Nanobody variants against SecB

The target is the preprotein translocase subunit SecB: MTLDKIALEHVKVVKSGVENLIRSENVQIDQADKLNVETNISFYVPQAINNELLVDVEFLIKTQIANVNIHVRGIYHSEDDLSALPKDYDWESFLSGQVVSDVLPYVRVYVSQLCGMIDIPAIPLMLKDRETMPAGEGV

The starting nanobody, numbered sequentially rather than by an antibody scheme, is: QVQLVETGGGLVQPGGSLRLSCTASGFNFGDNNAHWVRQAPGKGLEWLSGIKAPTNEKFYADSVKGRFTISRDNAKNTLYLQMNSLQPDDTAVYFCAKGDRPITIRGMDYWGQGTQVTVSS

Modelled complex:
Amino acid sequence: MTLDKIALEHVKVVKSGVENLIRSENVQIDQADKLNVETNISFYVPQAINNELLVDVEFLIKTQIANVNIHVRGIYHSEDDLSALPKDYDWESFLSGQVVSDVLPYVRVYVSQLCGMIDIPAIPLMLKDRETMPAGEGV
Amino acid sequence: QVQLVETGGGLVQPGGSLRLSCTASGFNFGDNNAHWVRQAPGKGLEWLSGIKAPTNEKFYADSVKGRFTISRDNAKNTLYLQMNSLQPDDTAVYFCAKGDRPITIRGMDYWGQGTQVTVSS
Repeated sequence: MTLDKIALEHVKVVKSGVENLIRSENVQIDQADKLNVETNISFYVPQAINNELLVDVEFLIKTQIANVNIHVRGIYHSEDDLSALPKDYDWESFLSGQVVSDVLPYVRVYVSQLCGMIDIPAIPLMLKDRETMPAGEGV
Repeated sequence: QVQLVETGGGLVQPGGSLRLSCTASGFNFGDNNAHWVRQAPGKGLEWLSGIKAPTNEKFYADSVKGRFTISRDNAKNTLYLQMNSLQPDDTAVYFCAKGDRPITIRGMDYWGQGTQVTVSS
């Protein structure tokens, strides 16, 4: 069984937050492009119920000026009954590939909104492991 | 020669916490996918969590969602499993393992001897 016929229907925020680190007095923040941005992604093995798949992904974005955490839930629909997948199914390609690509635009918006709440520039999200595919091999 | 040594198991009351450690020799956790797996008495192996190298992406079984956290310290070449809100059903021998994939127990080449965790009042 493949996941080729599965599509994202909804993205919901389960939990989000921002911690302002600028409590070190006299810290100046000129531009977001001077930030060291560390993005940590945690996946939970999806739960398949009939034709729906619930996919939880957590992003932890660490910088010198703020930490941002976002827990999103993607609700996917498949034409096939996903409950027949084996318990040891290897979700890695689906999670690291399609799911991240599907949710990243939403996460970028949420990060920008959370940064605005603490009056800092939007933190750019870069996922370096996605930039290594040569043209014509990974699409 | 690859060796994995788990420590940190023991007896804990329900609701308690433990942190398991796994020290490796013969390879670096910074360059290899690593896993925690458990085996309850009379049961088969259950994959719990994996961490991908070098991207540090983390993967969790639904059964431990929100309770267990995998991490690694590359300087100490040590893999960790922080276990919170432990219940009697978490009683098992816990193994760390090295494998080619971050999620599945298929293709895991090297295993430790395990450490016993017992959750009992």

All structures and effects described here are predictions from a structural model, and none has been measured.

The first variant combines P102K and I103N in the binder's CDR3. At the start, P102 rests against target E92, and I103 against the target's helical residues W91 and E92. According to the structural model, the pair greatly decreases binding, so the starting design stays. The variant cannot be placed reliably on the target, which leaves no new contacts to read. Losing nonpolar packing on the helix is a plausible cause, though neither mutation can be blamed alone.

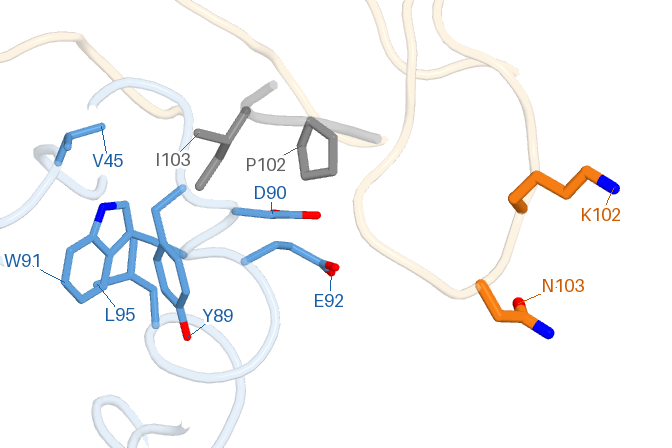
P102K and I103N are overlaid on the earlier pose near target W91 and E92, with old side chains gray, new ones orange and target residues blue. In every panel, a dashed line is a polar contact in that particular model; the description keeps to bonds found in a majority of the models.

I103M changes only the binder isoleucine that lies against target W91 and E92. Basically, it pushes predicted binding upward, and this variant becomes the best design so far. Methionine keeps both contacts and also reaches target V45 and L95. Its longer, flexible side chain probably fits this nonpolar patch more fully.

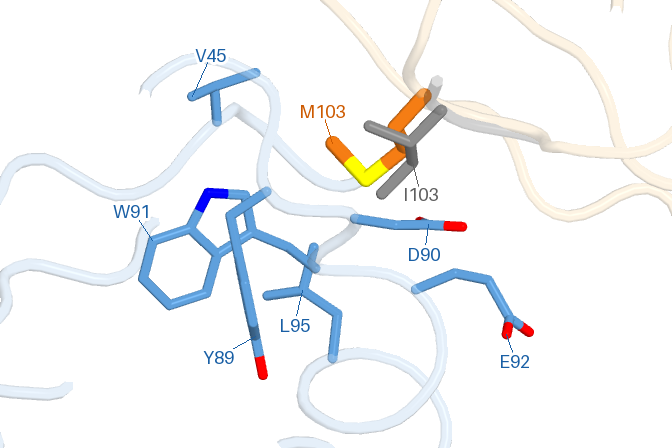
I103M is shown with target V45, W91, E92 and L95.

In CDR2, E57F replaces a glutamate that touches target F43, hydrogen-bonds to S96 and sits near the like charge of E92. In this binder, the mutation is predicted to boost binding, and it is carried forward. Phenylalanine lies against target I41, F43 and S96. Wider nonpolar contact and relief of charge repulsion likely outweigh the lost hydrogen bond.

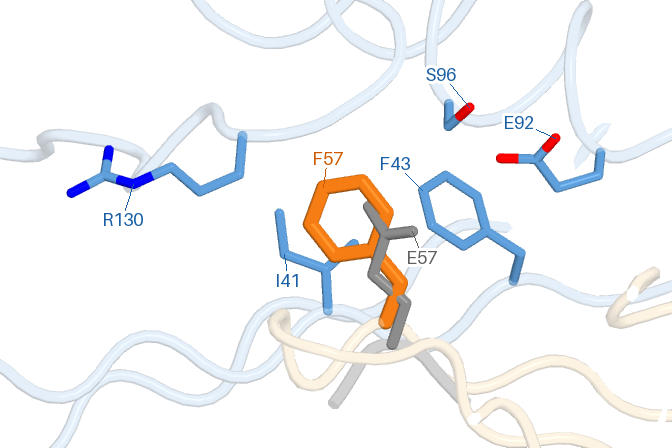
E57F is shown with target I41, F43, E92 and S96.

T55A shortens a CDR2 residue that has no lasting contact with the target. Following this mutation, the modelled complex is about equally stable, and T55 stays. Alanine makes no lasting contact either. Binder N56 gains a hydrogen bond to target N40, without evident benefit.

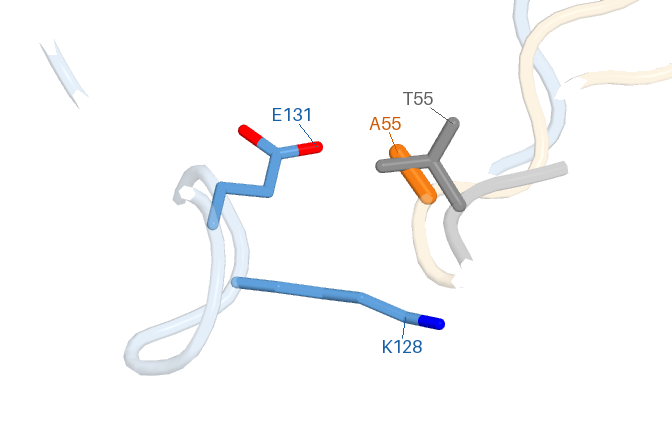
T55A is shown with target K128 and E131.

F59N replaces the CDR2 ring that meets F43 on a target strand and E92 and L95 on the helix. It is predicted to render the binder far less potent at binding, and F59 is retained. No dependable bound arrangement emerges. A small polar amide presumably cannot fill the space between strand and helix as the ring does.

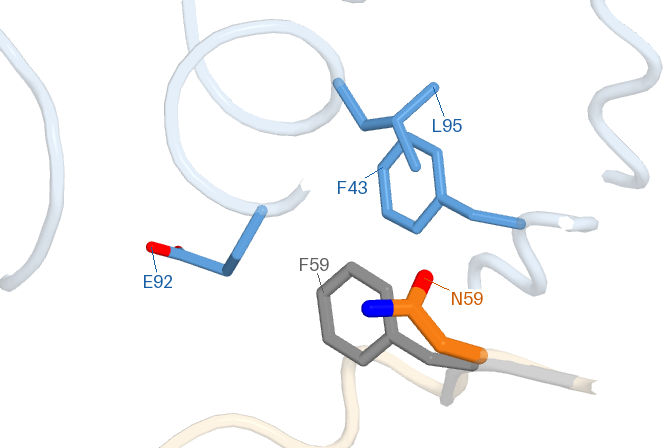
F59N is overlaid on the earlier pose beside target F43, E92 and L95.

N56S alters a CDR2 residue that only grazes target N40 and I41 in the best design so far. The predicted change in binding is essentially none, so N56 stays. Serine brushes the same two residues, which suggests that neither side chain contributes much in this setting.

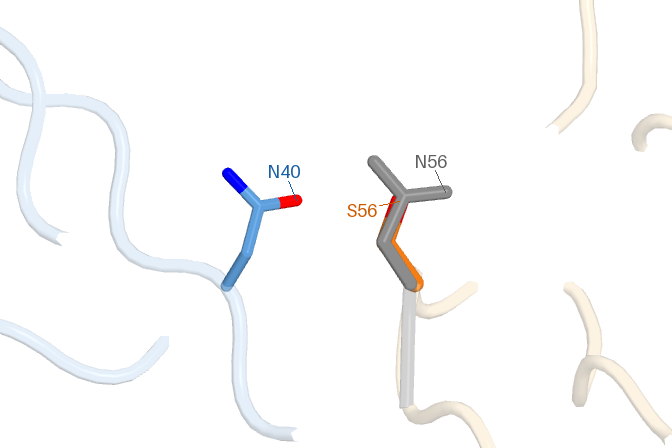
N56S is shown with target N40.

F57I exchanges the binder ring lying on target I41, F43 and S96 for a branched aliphatic side chain. According to the structural model, this decreases binding, and F57 is kept. Isoleucine touches target F43 and E131 but loses I41 and S96, while binder R106 gains a hydrogen bond to the backbone of target D88. Branching close to the backbone may keep isoleucine from covering the strand.

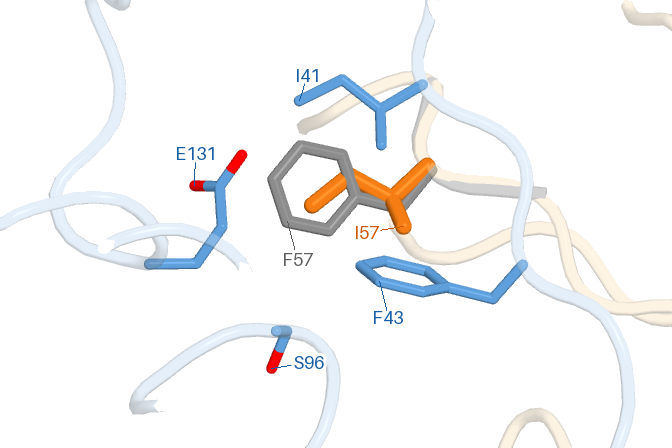
F57I is shown with target I41, F43, S96 and E131.

F59Y adds a hydroxyl to the binder ring that contacts target F43, E92 and L95. Basically, predicted binding hardly moves, and the mutation is not adopted. Tyrosine keeps all three contacts and hydrogen-bonds to target E92. The ring seems to do the work, with the new bond perhaps only repaying the cost of taking polar groups out of water.

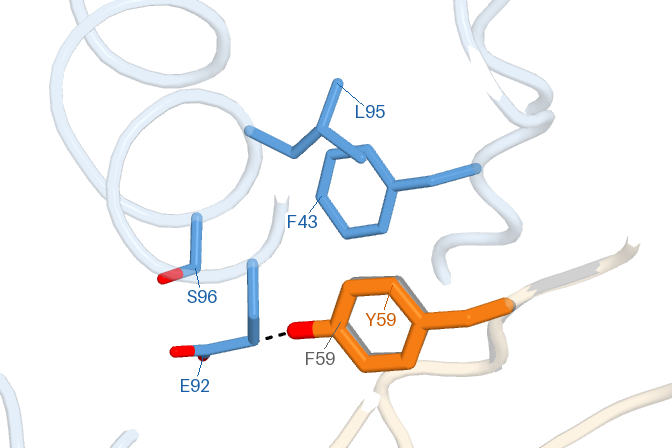
F59Y is shown with target F43, E92, L95 and S96.

In CDR3, R106K swaps the arginine that forms a salt bridge with D88 in a target loop. In this binder, the swap is not expected to alter binding appreciably, and R106 stays. Lysine forms the same bridge, so the particular shape of arginine appears unnecessary.

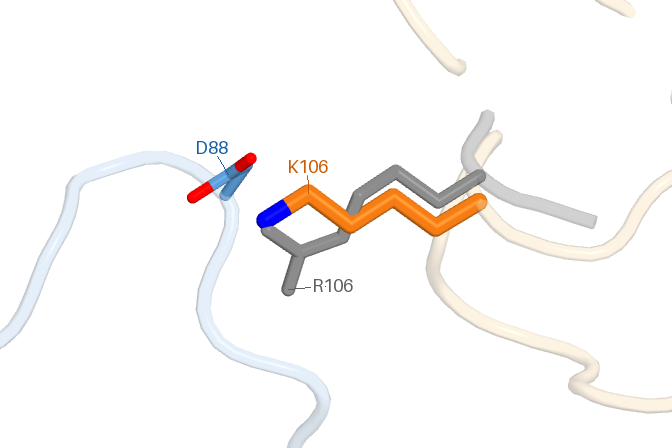
R106K is shown with target D88.

The next variant pairs K52N in CDR2 with M103H in CDR3. In the best design so far, K52 forms salt bridges with target E92 and E131, and M103 sits against target V45, W91, E92 and L95. Following these mutations, the modelled complex is far less stable, and both are dropped. Asparagine offers only a hydrogen bond to target E92, and histidine merely skims target V45 and the stretch from D88 to W91. Binder K58 gains a hydrogen bond to target N40. Lost charge pairing and lost nonpolar packing could both contribute, and this variant cannot separate them.

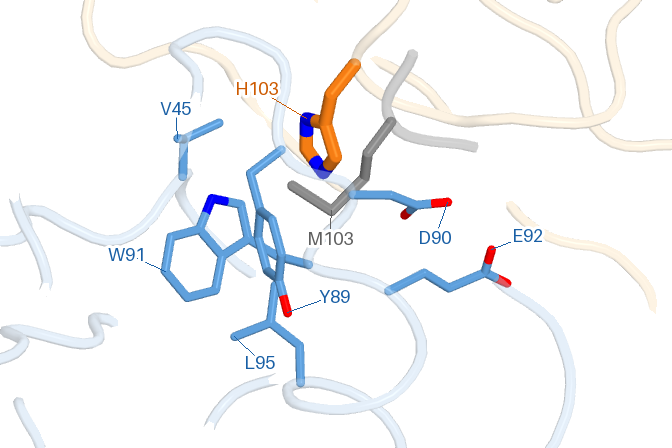
M103H is shown with target V45, W91, E92 and L95.

M103K, on its own, puts a charge where the binder's methionine meets target V45, W91, E92 and L95. It renders the binder far less potent in predicted binding, so M103 stays. Lysine makes only glancing contact with target V45, K87, D88, Y89 and W91, and the bridge from binder R106 to target D88 disappears. Lysine is long and flexible like methionine, so the likely problem is its charged tip, which is costly to bury in a nonpolar patch.

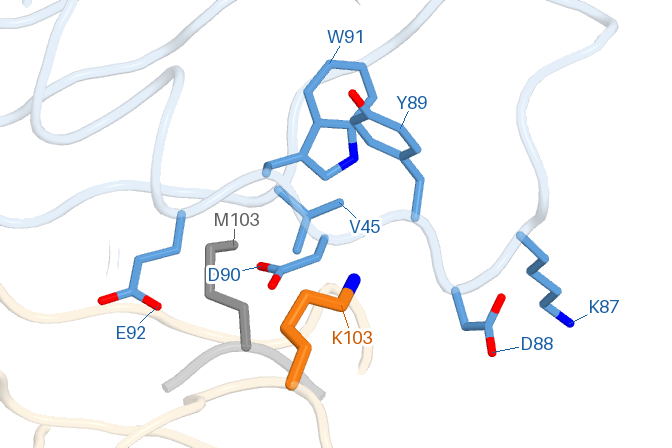
M103K is shown with target V45, K87, D88, Y89 and W91.

F57L puts leucine in place of the binder ring on target I41, F43 and S96. The computed change in binding is negligible, and F57 remains. Leucine loses target S96 but holds I41 and F43. Both glutamate and isoleucine miss target I41, which suggests that reaching it matters more than being aromatic.

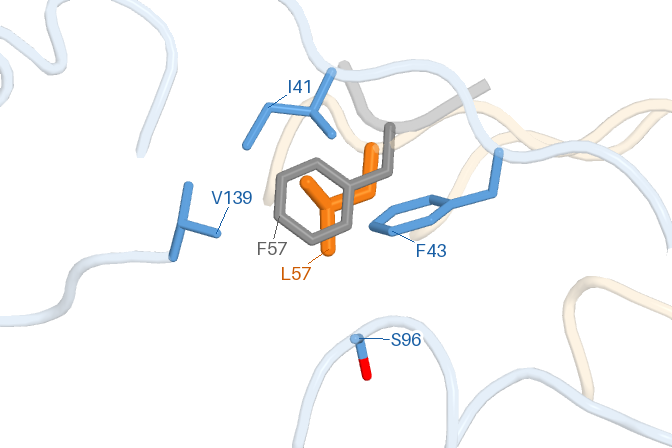
F57L is shown with target I41, F43 and S96.

R106N removes the binder charge that pairs with target D88. According to the structural model, it leaves binding about the same, and R106 is kept. Asparagine hydrogen-bonds to target D88 instead, so a neutral polar contact seems to serve as well as a salt bridge here.

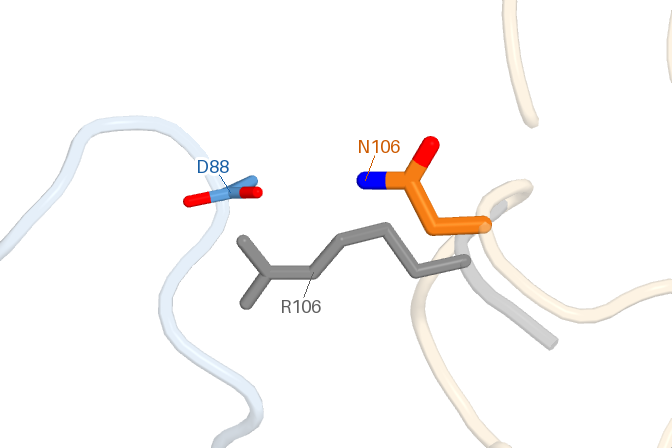
R106N is shown with target D88.

P54G and K58L come together in CDR2. P54 has no lasting target contact, while K58 rests on target S42 and pairs its backbone with those of target I41 and F43. Basically, the two mutations push predicted binding upward, and both enter the best design so far. Glycine also stays out of steady contact. Leucine keeps the contacts of lysine and adds packing on target N40, and binder N56 gains a backbone hydrogen bond with target I41. The pairing between strands thus lengthens, perhaps because glycine frees the loop or because leucine sits better against the strand, but neither mutation can take the credit alone.

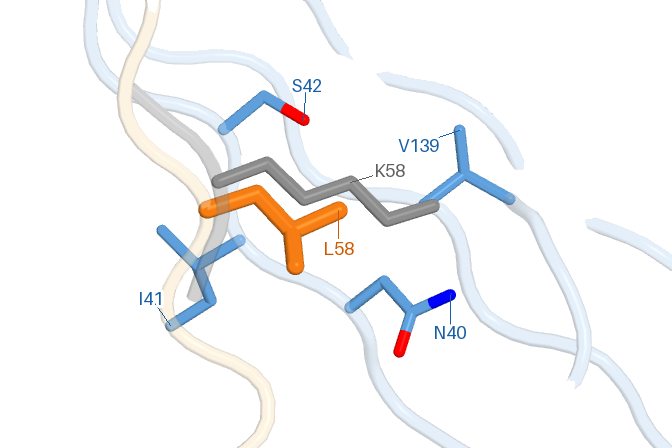
K58L is shown with target N40, I41 and S42.

K52S and N56Q also lie in CDR2. K52 now forms a salt bridge with target E92, while N56 touches and hydrogen-bonds to target N40 and pairs with the backbone of I41. In this binder, the combination reduces predicted binding and is set aside. Serine has no lasting target contact. Glutamine keeps the backbone bond but trades target N40 for contact with L127. Either the missing salt bridge or the missing contact with target N40 could account for the decline.

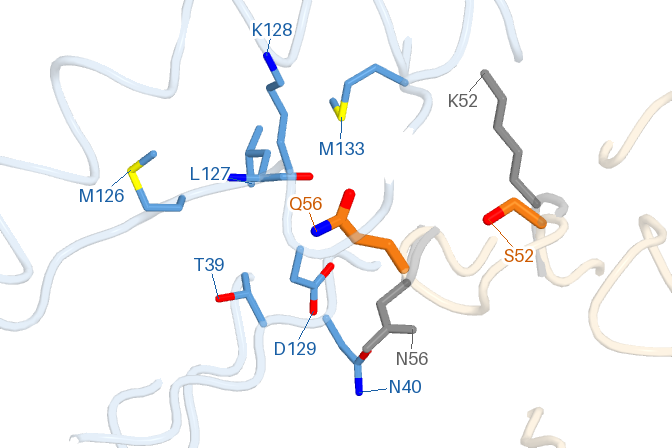
N56Q and K52S are shown with target T39, N40 and L127.

The best design overall carries P54G, E57F, K58L and I103M, and is predicted to bind far better than the start: QVQLVETGGGLVQPGGSLRLSCTASGFNFGDNNAHWVRQAPGKGLEWLSGIKAGTNFLFYADSVKGRFTISRDNAKNTLYLQMNSLQPDDTAVYFCAKGDRPMTIRGMDYWGQGTQVTVSS

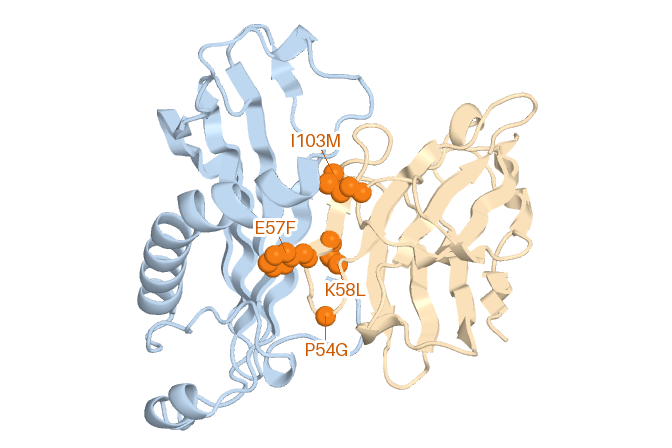
The final complex is shown with the target pale blue, the binder pale orange and the side chains that differ from the start as orange spheres.

The predictions favor a binder that pairs its backbone with the target from I41 to V45 and covers the nonpolar surface between that strand and the helix bearing W91 and L95. Binder positions 56, 58 and 60 supply the pairing, and the best design has leucine at 58 together with glycine at 54. Binder framework residues Y60 and K65 also touch target Y44, and K65 forms a salt bridge with target D56, though no variant tests them.

For packing, the predictions favor an aromatic ring at binder position 59, phenylalanine or leucine at 57 to reach target I41, and a nonpolar side chain at 103, with methionine ahead of isoleucine. Binder K52, opposite target E92, is prudent to keep, although it is only ever changed alongside another residue. The binder tolerates alanine at 55, serine at 56 (tested before the pairing lengthens), and lysine or asparagine at 106. The choices to avoid are a small polar residue at 59, glutamate or isoleucine at 57, and a charged, or probably any strongly polar, side chain at 103.